# Reading a Minibinder's Interface, Edit by Edit

The starting design is a 65-residue minibinder whose two helices lie against a largely helical patch of an ESX-1 secretion-associated protein from Amycolatopsis.

Target sequence: MSLPDPFDPGPGQGYHVYPEKLRAAADTIAEAAGLLQNFAIVDLANVALGPYDLGLPGTATNLMPGLNGLGTVDRYNAAIDTIQRITAENSTQLAVLSAALGKAANHYEQLDQEAYERMKKLEGEIK

Starting design: QSAKAYSIMRNVMSSETEQAAETLEEEADKDDDDDDDDDEEEVSFIAIIISSIMSYLMDKYAKKL

Computed backbone of the complex, before any changes:
Amino acid sequence: MSLPDPFDPGPGQGYHVYPEKLRAAADTIAEAAGLLQNFAIVDLANVALGPYDLGLPGTATNLMPGLNGLGTVDRYNAAIDTIQRITAENSTQLAVLSAALGKAANHYEQLDQEAYERMKKLEGEIK
Amino acid sequence: QSAKAYSIMRNVMSSETEQAAETLEEEADKDDDDDDDDDEEEVSFIAIIISSIMSYLMDKYAKKL
Repeated sequence: MSLPDPFDPGPGQGYHVYPEKLRAAADTIAEAAGLLQNFAIVDLANVALGPYDLGLPGTATNLMPGLNGLGTVDRYNAAIDTIQRITAENSTQLAVLSAALGKAANHYEQLDQEAYERMKKLEGEIK
Repeated sequence: QSAKAYSIMRNVMSSETEQAAETLEEEADKDDDDDDDDDEEEVSFIAIIISSIMSYLMDKYAKKL
């Protein structure tokens, strides 16, 4: 029968923080933020309509009966602009989350380094 | 890595589409003291177009991965 080694940190408990997995998640989320920003700035800007793209008001060229053309374009472009704004806000929130995950990874890595340095210091004192 | 980022993007875009639909419905309700069925038709038309564009753009991003 042997006593537990007081310098042995022991096996992991029910959970374990892995700084490299936090950084991988942060990188993935930052990439998603970049995709959303490109979507908002480039792709959604390219689908906006010109004033007469749904036809001229009061003419036979109107594409759908019951639509006034100019008002419909304005309402459609307002909806696109709303999606652009929400997408840009979501991209910013993902960037903040990514930075927070990176900070968490740094924090747990620092705790691991401090634990290692305490063990190394105790080894030197035993002799 | 890119596939997981695309999945996050797709989920966010789906949530945004639902938010945009709620905003369109709320704006249509503001002028409902009139007999104005054209606003509902216009909102439905715009929502269908936006859903189609969002689906097309999501598929475009999936093919780039």

The binder's first helix runs past target Ala32, Leu36 and Asn90 toward Ile83. Its second stretches from target Thr72, Arg75 and Tyr76 to Asp43, and both helices touch target Phe39.

Every structure and binding outcome here comes from computation, with nothing measured. Each round edits the best binder so far, called the template, and is compared with it.

## Round 1: T23E

Binder Thr23, in the first helix, has no lasting contact with the target. If T23E is made, would you expect a stronger or weaker binder?

Result: Neither; predicted binding is comparable, and the template stays. Glu23 forms a salt bridge with target Arg85, while binder Ile8 loses target Ile29. An exposed charge pair may gain little, since water already accommodates both partners.

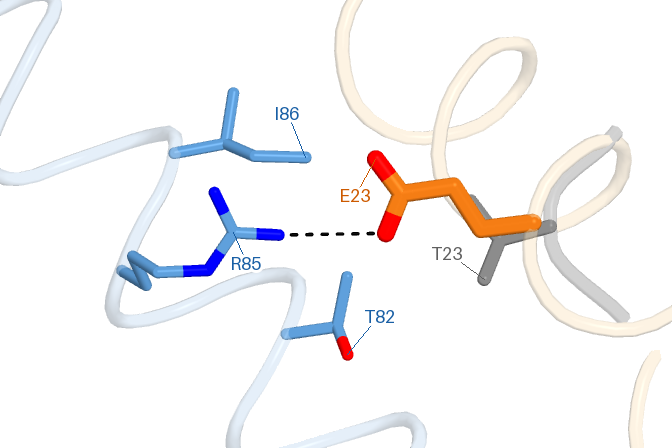
T23E near target Thr82, Arg85 and Ile86, with the old side chain gray, the new one orange and target residues blue. Each close-up shows one of several predicted models, with close polar atoms joined by dashes; some don't hold up in repeat predictions, and the text doesn't count them.

## Round 2: A20M and M54N

Binder Ala20 rests against target Ile83, and binder Met54 against target Phe39. Is this variant predicted to bind less or more avidly than the template?

Result: Less avidly, so it is set aside. No reliable bound arrangement emerges. Methionine may crowd the space alanine fits, or polar asparagine may suit the aromatic ring poorly.

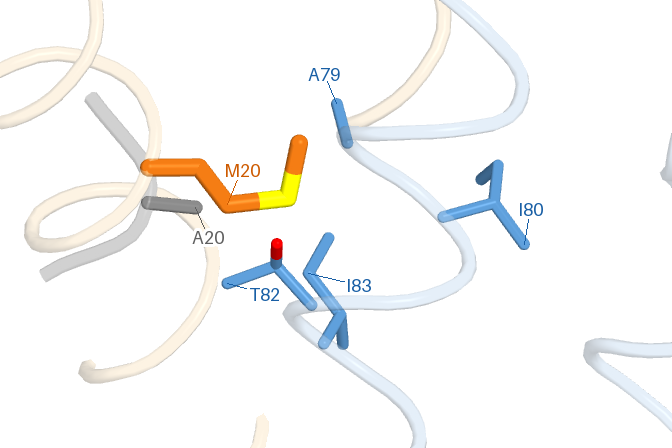
A20M, laid onto the template's pose, beside target Ala79, Ile80, Thr82 and Ile83.

## Round 3: D39A and K63S

In the second helix, binder Asp39 forms a salt bridge with target Arg75, while binder Lys63 has no regular partner. Claim: variant and template are predicted to bind about equally. True or false?

Result: True, and the template is unchanged. Neither new residue holds a target contact, and binder Ile8 loses target Ile29. The bridge seems dispensable, perhaps because binder Glu42 also pairs with that arginine.

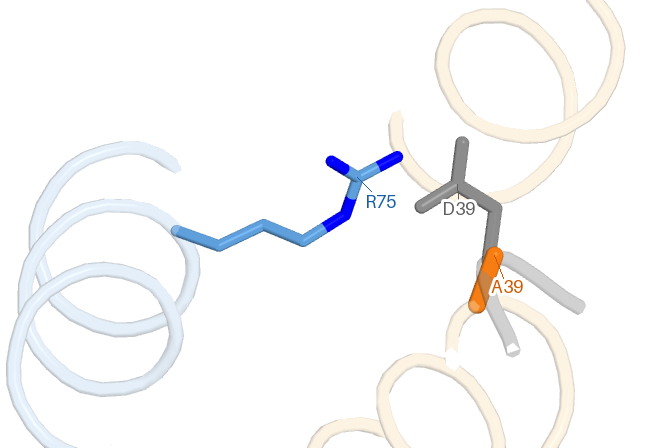
D39A beside target Arg75.

## Round 4: M13Y and D39P

Binder Met13 leans on target Phe39, and binder Asp39 pairs with target Arg75. Evaluate the edits by predicted binding: better, worse or equivalent?

Result: Worse, and both are dropped. The variant's placement is uncertain. Round 3 argues against blaming the lost charge; more plausibly, proline disturbs the second helix or tyrosine is too bulky for the first helix's contact face.

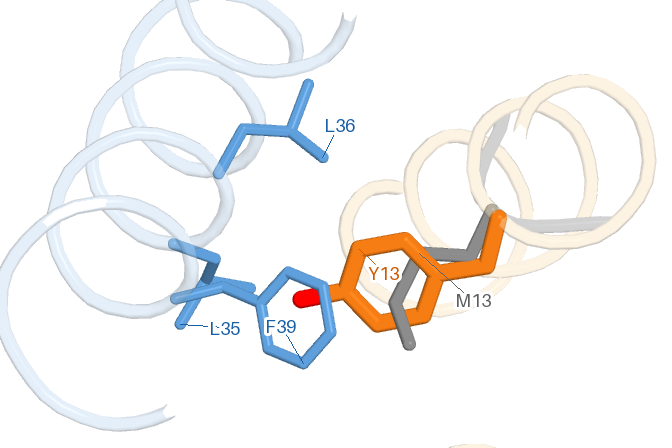
M13Y among target Leu35, Leu36 and Phe39.

## Round 5: V12M

Binder Val12, in the first helix, touches target Leu36 and Asn90. In predicted binding, is V12M an improvement or a regression?

Result: An improvement, and V12M enters the template. Met12 keeps target Asn90 and trades Leu36 for Leu94. Binder Met13 gains target Thr87 and binder Met58 gains target Phe39, though binder Ile8 loses target Ile29. The longer, flexible side chain probably covers nonpolar surface beyond valine's reach.

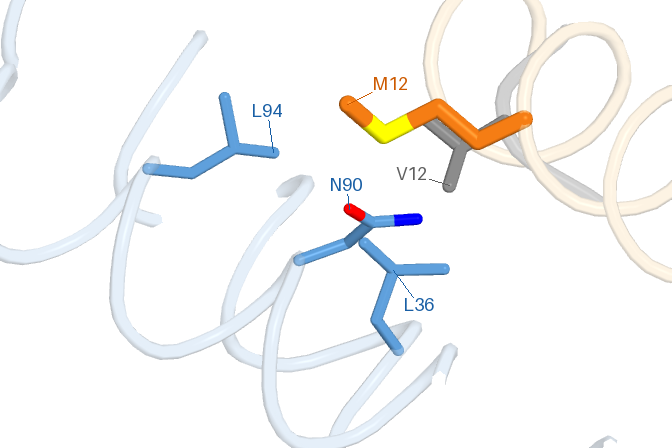
V12M with target Leu36, Asn90 and Leu94.

## Round 6: A5H and M54F

Binder Ala5 sits against target Glu31 and Ala32, while binder Met54 now contacts target Phe39, Leu44 and Ile83. Is predicted binding preserved in this variant?

Result: No, it is sharply reduced, and the template stands. The model cannot place the binder with confidence. Both edits introduce rigid rings where the helices meet the target, so either could cause crowding.

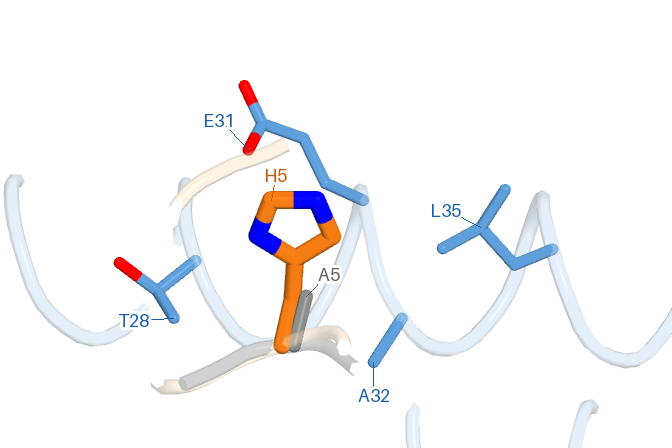
A5H near target Thr28, Glu31, Ala32 and Leu35.

## Round 7: I50L and Y61F

Binder Ile50 touches target Tyr76. Binder Tyr61 lies against target Leu35, Phe39 and Asp43, and hydrogen-bonds to Asn38, Asp43 and the Phe39 backbone. With both edits, would you expect a stronger or weaker binder?

Result: Much weaker in the prediction, so neither is kept. No dependable complex appears. Phenylalanine lacks the hydroxyl that lets tyrosine's side chain hydrogen-bond, a likely cost, although leucine's different branching may also matter.

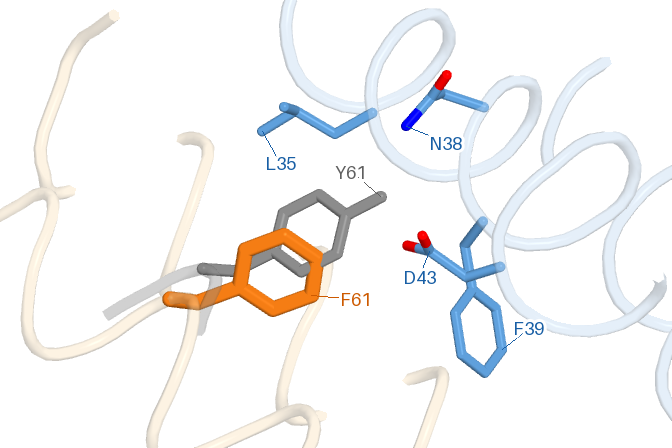
Y61F beside target Leu35, Asn38, Phe39 and Asp43.

## Round 8: E16K and D39Y

Binder Glu16 touches target Ile86 and Thr87 and hydrogen-bonds to Thr87 and Asn90. Binder Asp39 pairs with target Arg75. Is the variant modelled to bind less or more avidly?

Result: Less avidly, and the template remains. Lys16 touches all three target residues without the hydrogen bonds, Tyr39 merely rests against target Arg75, and binder Met12 gains target Leu36. A long, positive side chain may sit poorly beside target Ile86, but the tyrosine could share the blame.

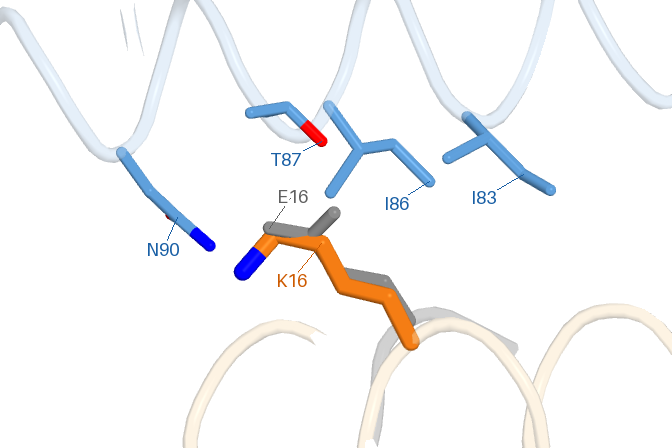
E16K with target Ile83, Ile86, Thr87 and Asn90.

## Round 9: M13Q and I49L

Binder Met13 contacts target Leu36, Phe39 and Thr87, while binder Ile49, in the second helix, only grazes target Tyr76. Claim: variant and template have about equal predicted binding. True or false?

Result: False; the variant is predicted to bind better, and both edits carry forward. Leu49 settles against target Tyr76, Gln13 keeps only target Phe39, and binder Phe45 gains target Leu54. A closer fit to the tyrosine ring is a plausible cause, though neither edit is tested alone.

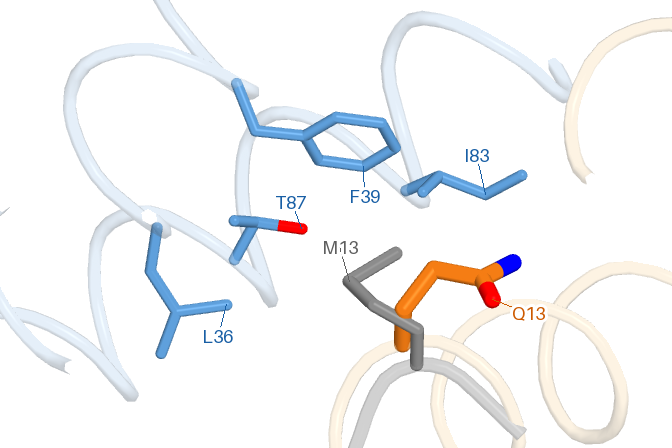
M13Q among target Leu36, Phe39, Ile83 and Thr87.

## Round 10: M12A

Binder Met12 lies against target Asn90 and Leu94. Evaluate M12A: a better, worse or equivalent binder in the model?

Result: Worse, so methionine stays. Ala12 makes only a backbone hydrogen bond to target Asn90, while binder Gln13 gains target Leu36 and a hydrogen bond to Thr87. Methionine has now outdone two shorter residues, suggesting that reaching target Leu94 matters.

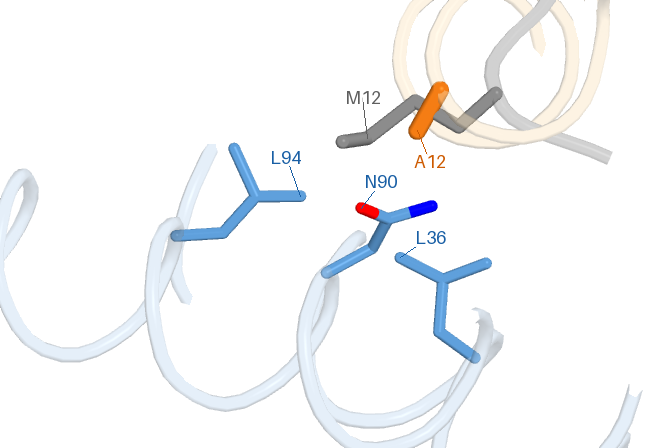
M12A with target Leu36, Asn90 and Leu94.

## Round 11: M9A and L57K

Binder Met9 covers target Leu35, Leu36 and Phe39. From the other helix, binder Leu57 meets target Phe39 and Asp43. Is this variant a predicted improvement or regression?

Result: A large regression, and it is discarded. Its position on the target is unresolved. Lysine could in principle pair with target Asp43, but both edits take hydrophobic cover from target Phe39, which probably outweighs that.

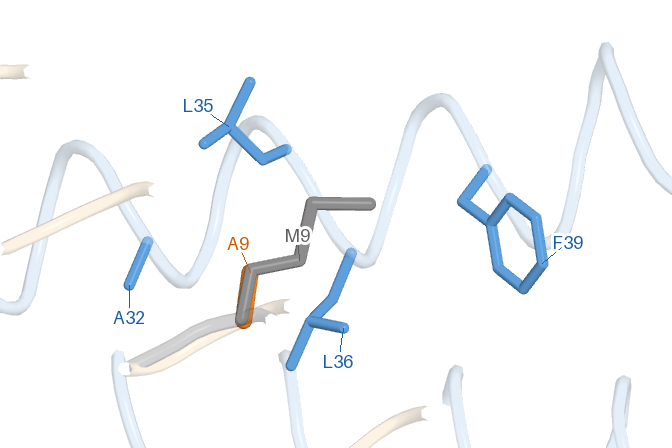
M9A near target Ala32, Leu35, Leu36 and Phe39.

## Round 12: L24N and M54L

Binder Leu24, in the first helix, rests on target Arg75. Binder Met54 touches target Phe39, Leu44 and Ile83. Does the variant preserve predicted binding?

Result: No, it falls steeply, and the template holds. No trustworthy pose is found. Asparagine gives up a nonpolar surface, and branched leucine may not fit where methionine bends. Asparagine, phenylalanine and leucine all accompany losses at binder position 54, though always alongside another edit.

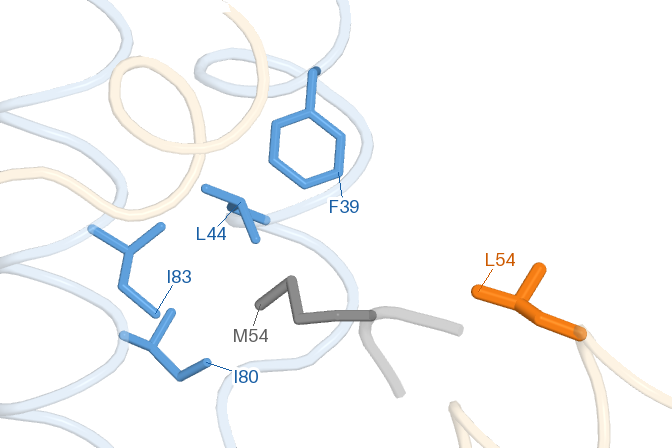
M54L, laid onto the template's pose, among target Phe39, Leu44, Ile80 and Ile83.

## Round 13: I8A and E42S

Binder Ile8 touches target Ala32. Binder Glu42 contacts target Leu67 and Thr72, hydrogen-bonds to Thr72's side chain and backbone, and forms a salt bridge with Arg75. If both are shortened, would you expect stronger or weaker binding?

Result: Far weaker predicted binding, so both are rejected. The model settles on no convincing complex. Serine is uncharged and probably too short to maintain glutamate's network, while alanine may leave a gap under the first helix.

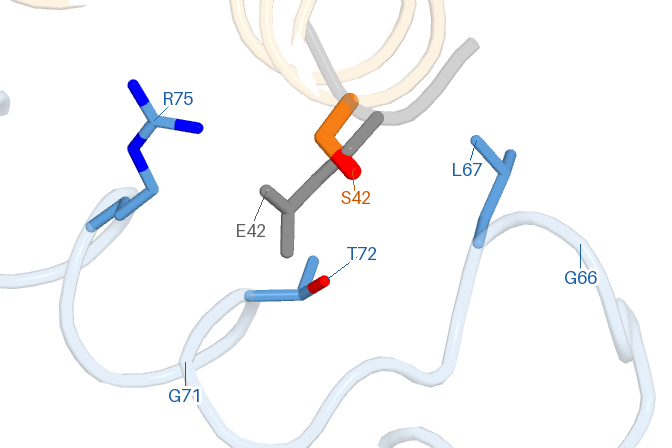
E42S near target Gly66, Leu67, Gly71, Thr72 and Arg75.

## Round 14: L57A and M58L

Binder Leu57 and Met58 both touch target Phe39, and Leu57 also meets target Asp43. Is the variant expected to bind less or more avidly than the template?

Result: Much less avidly, and it goes no further. Ala57 retains only target Phe39, Leu58 has no consistent contact, and binder Met9 also loses the ring. As in round 11, thinner cover around target Phe39 is the likely cost.

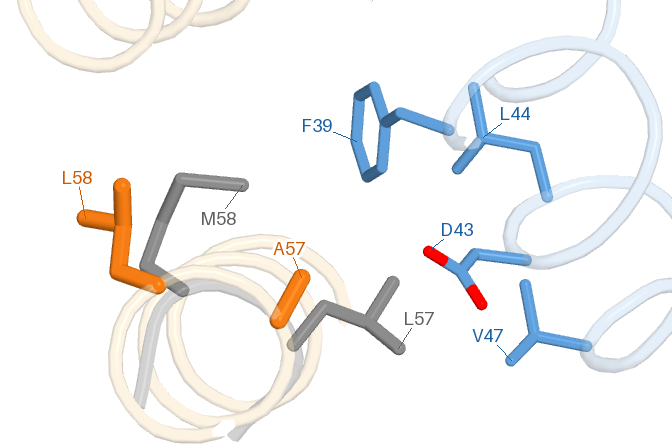
L57A and M58L beside target Phe39, Asp43, Leu44 and Val47.

## Round 15: E16A and F45E

Binder Glu16 touches target Ile86 and Thr87, with hydrogen bonds to Thr87 and Asn90. Binder Phe45, in the second helix, contacts target Leu54, Leu67 and Thr72. Claim: predicted binding stays about equal. True or false?

Result: False; the variant is predicted to bind better and becomes the template. Ala16 keeps target Ile86, and Glu45 has no stable contact. Binder Gln13 gains target Leu36 and Thr87, hydrogen-bonding to the latter, while binder Glu42 loses target Leu67 and binder Met54 loses target Leu44.

The contacts do not fully explain the gain. Alanine may leave room for the glutamine, which would suggest that round 8's trouble at position 16, if any, lies in lysine's bulk or charge.

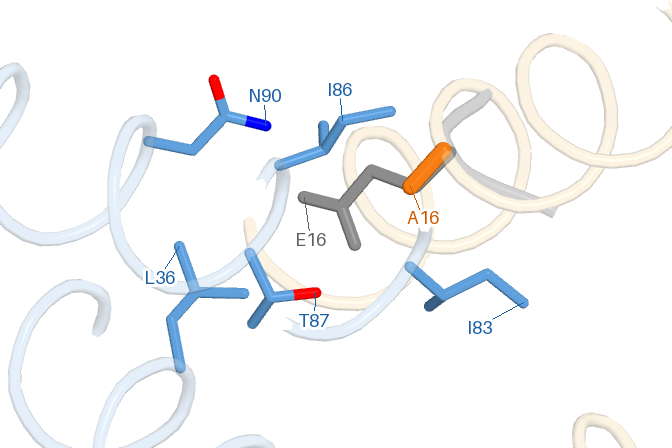
E16A with target Leu36, Ile83, Ile86, Thr87 and Asn90.

## Round 16: T23E and I53T

Binder Thr23 has no persistent target partner, while binder Ile53 lies against target Val47 and Tyr76. Evaluate the pair by predicted binding: better, worse or equivalent?

Result: Equivalent, so the template is retained. Glu23 hydrogen-bonds to target Thr82 and pairs with Arg85. Thr53 keeps target Val47 but loses Tyr76, and binder Leu57 gains target Val47. A smaller branched residue seems tolerable at position 53, unless the edits offset each other.

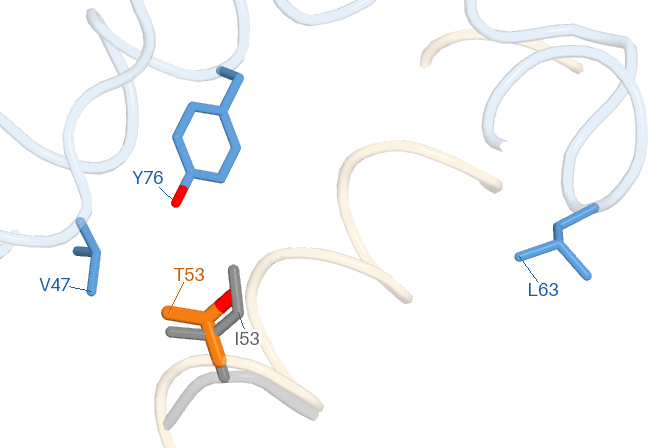
I53T beside target Val47, Leu63 and Tyr76.

## Round 17: Q13P and D59S

Binder Gln13 touches target Leu36, Phe39 and Thr87, hydrogen-bonding to the last. Binder Asp59, in the second helix, has no regular contact. Is the variant an improvement or a regression in computed binding?

Result: A major regression, and neither edit survives. Pro13 keeps target Leu36 and Phe39 but loses Thr87, and Ser59 stays clear of the target. Binder Ala16 gains target Ile83, while binder Leu24 and Ile50 lose target Arg75 and Ala79, respectively. Proline, lacking a backbone NH, probably distorts the first helix.

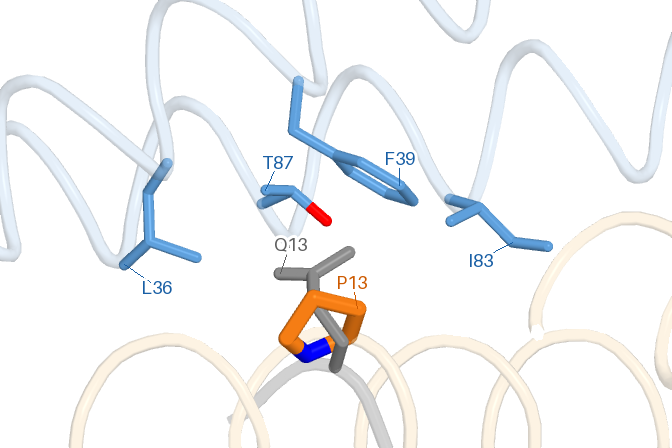
Q13P among target Leu36, Phe39, Ile83 and Thr87.

## Round 18: Y6D and I53Y

Binder Tyr6, early in the first helix, just brushes target Leu35. Binder Ile53 contacts target Val47 and Tyr76. Is modelled binding preserved with these edits?

Result: No, it is greatly reduced, and the template stays. The variant cannot be placed reliably. A site that accepts threonine may lack room for tyrosine, though a new negative charge near target Leu35 could also hurt.

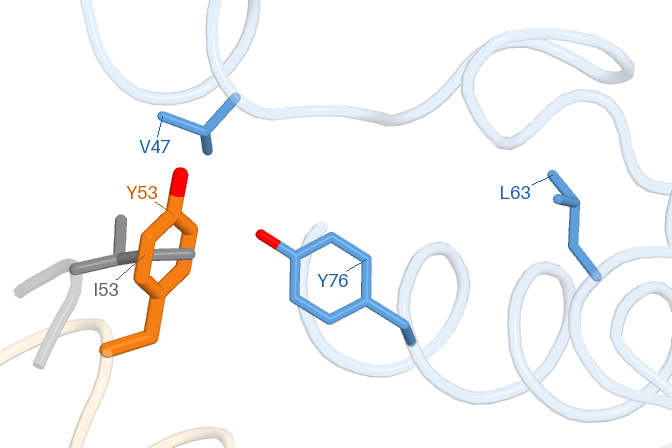
I53Y beside target Val47, Leu63 and Tyr76.

## Round 19: T23E and D31E

Neither binder Thr23 nor binder Asp31, in the loop between the helices, keeps contact with the target. If both become glutamate, would you expect a stronger or weaker binder?

Result: Neither; predicted binding is comparable, and the edits are left out. Glu23 again engages target Thr82 and Arg85, while the binder's new Glu31 only skims target Arg75. These peripheral polar contacts appear to add little.

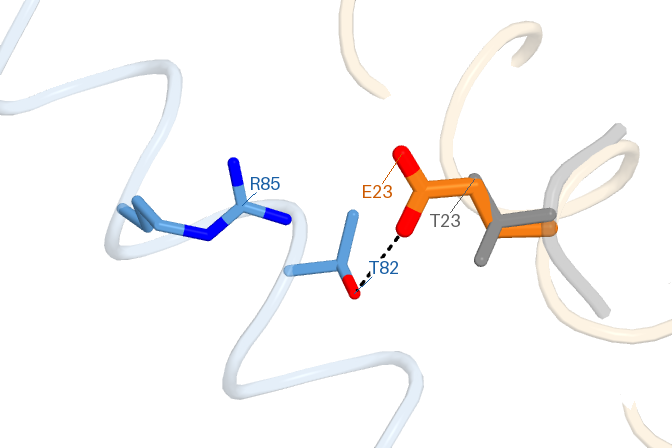
T23E with target Thr82 and Arg85.

## What this target wants from a binder

The best design is the template from round 15, carrying V12M, M13Q, E16A, F45E and I49L. It has a confidently modelled interface and is predicted to bind far better than the start.

Final design: QSAKAYSIMRNMQSSATEQAAETLEEEADKDDDDDDDDDEEEVSEIAILISSIMSYLMDKYAKKL

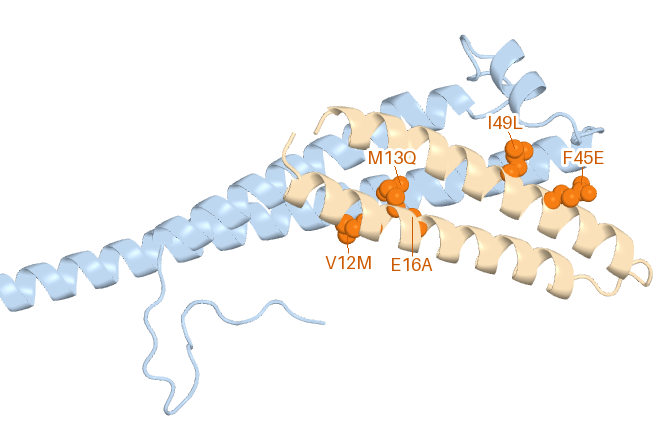
The whole final complex, with the target pale blue, the binder pale orange and side chains that differ from the start as orange spheres.

The predictions favor hydrophobic cover around target Phe39, supplied by binder Met9, Met54, Leu57 and Met58, and nonpolar contact with target Tyr76, from binder Ile46, Leu49, Ile50 and Ile53. The clearest single preference is for methionine at binder position 12, long enough to reach target Leu94. Most other preferences rest on paired edits and are less certain.

The predictions also favor small residues at binder positions 5, 16 and 20, with Gln13 reaching target Thr87. The polar anchors that look worth keeping are binder Glu42, against target Thr72 and Arg75, and binder Tyr61, against target Asn38 and Asp43. Salt bridges from binder positions 23 and 39 appear optional, as does an aromatic ring at 45.

They disfavor proline within the helices, bulky rings at binder positions 5, 13, 53 and 54, and shortening or charging the hydrophobic side chains that surround target Phe39.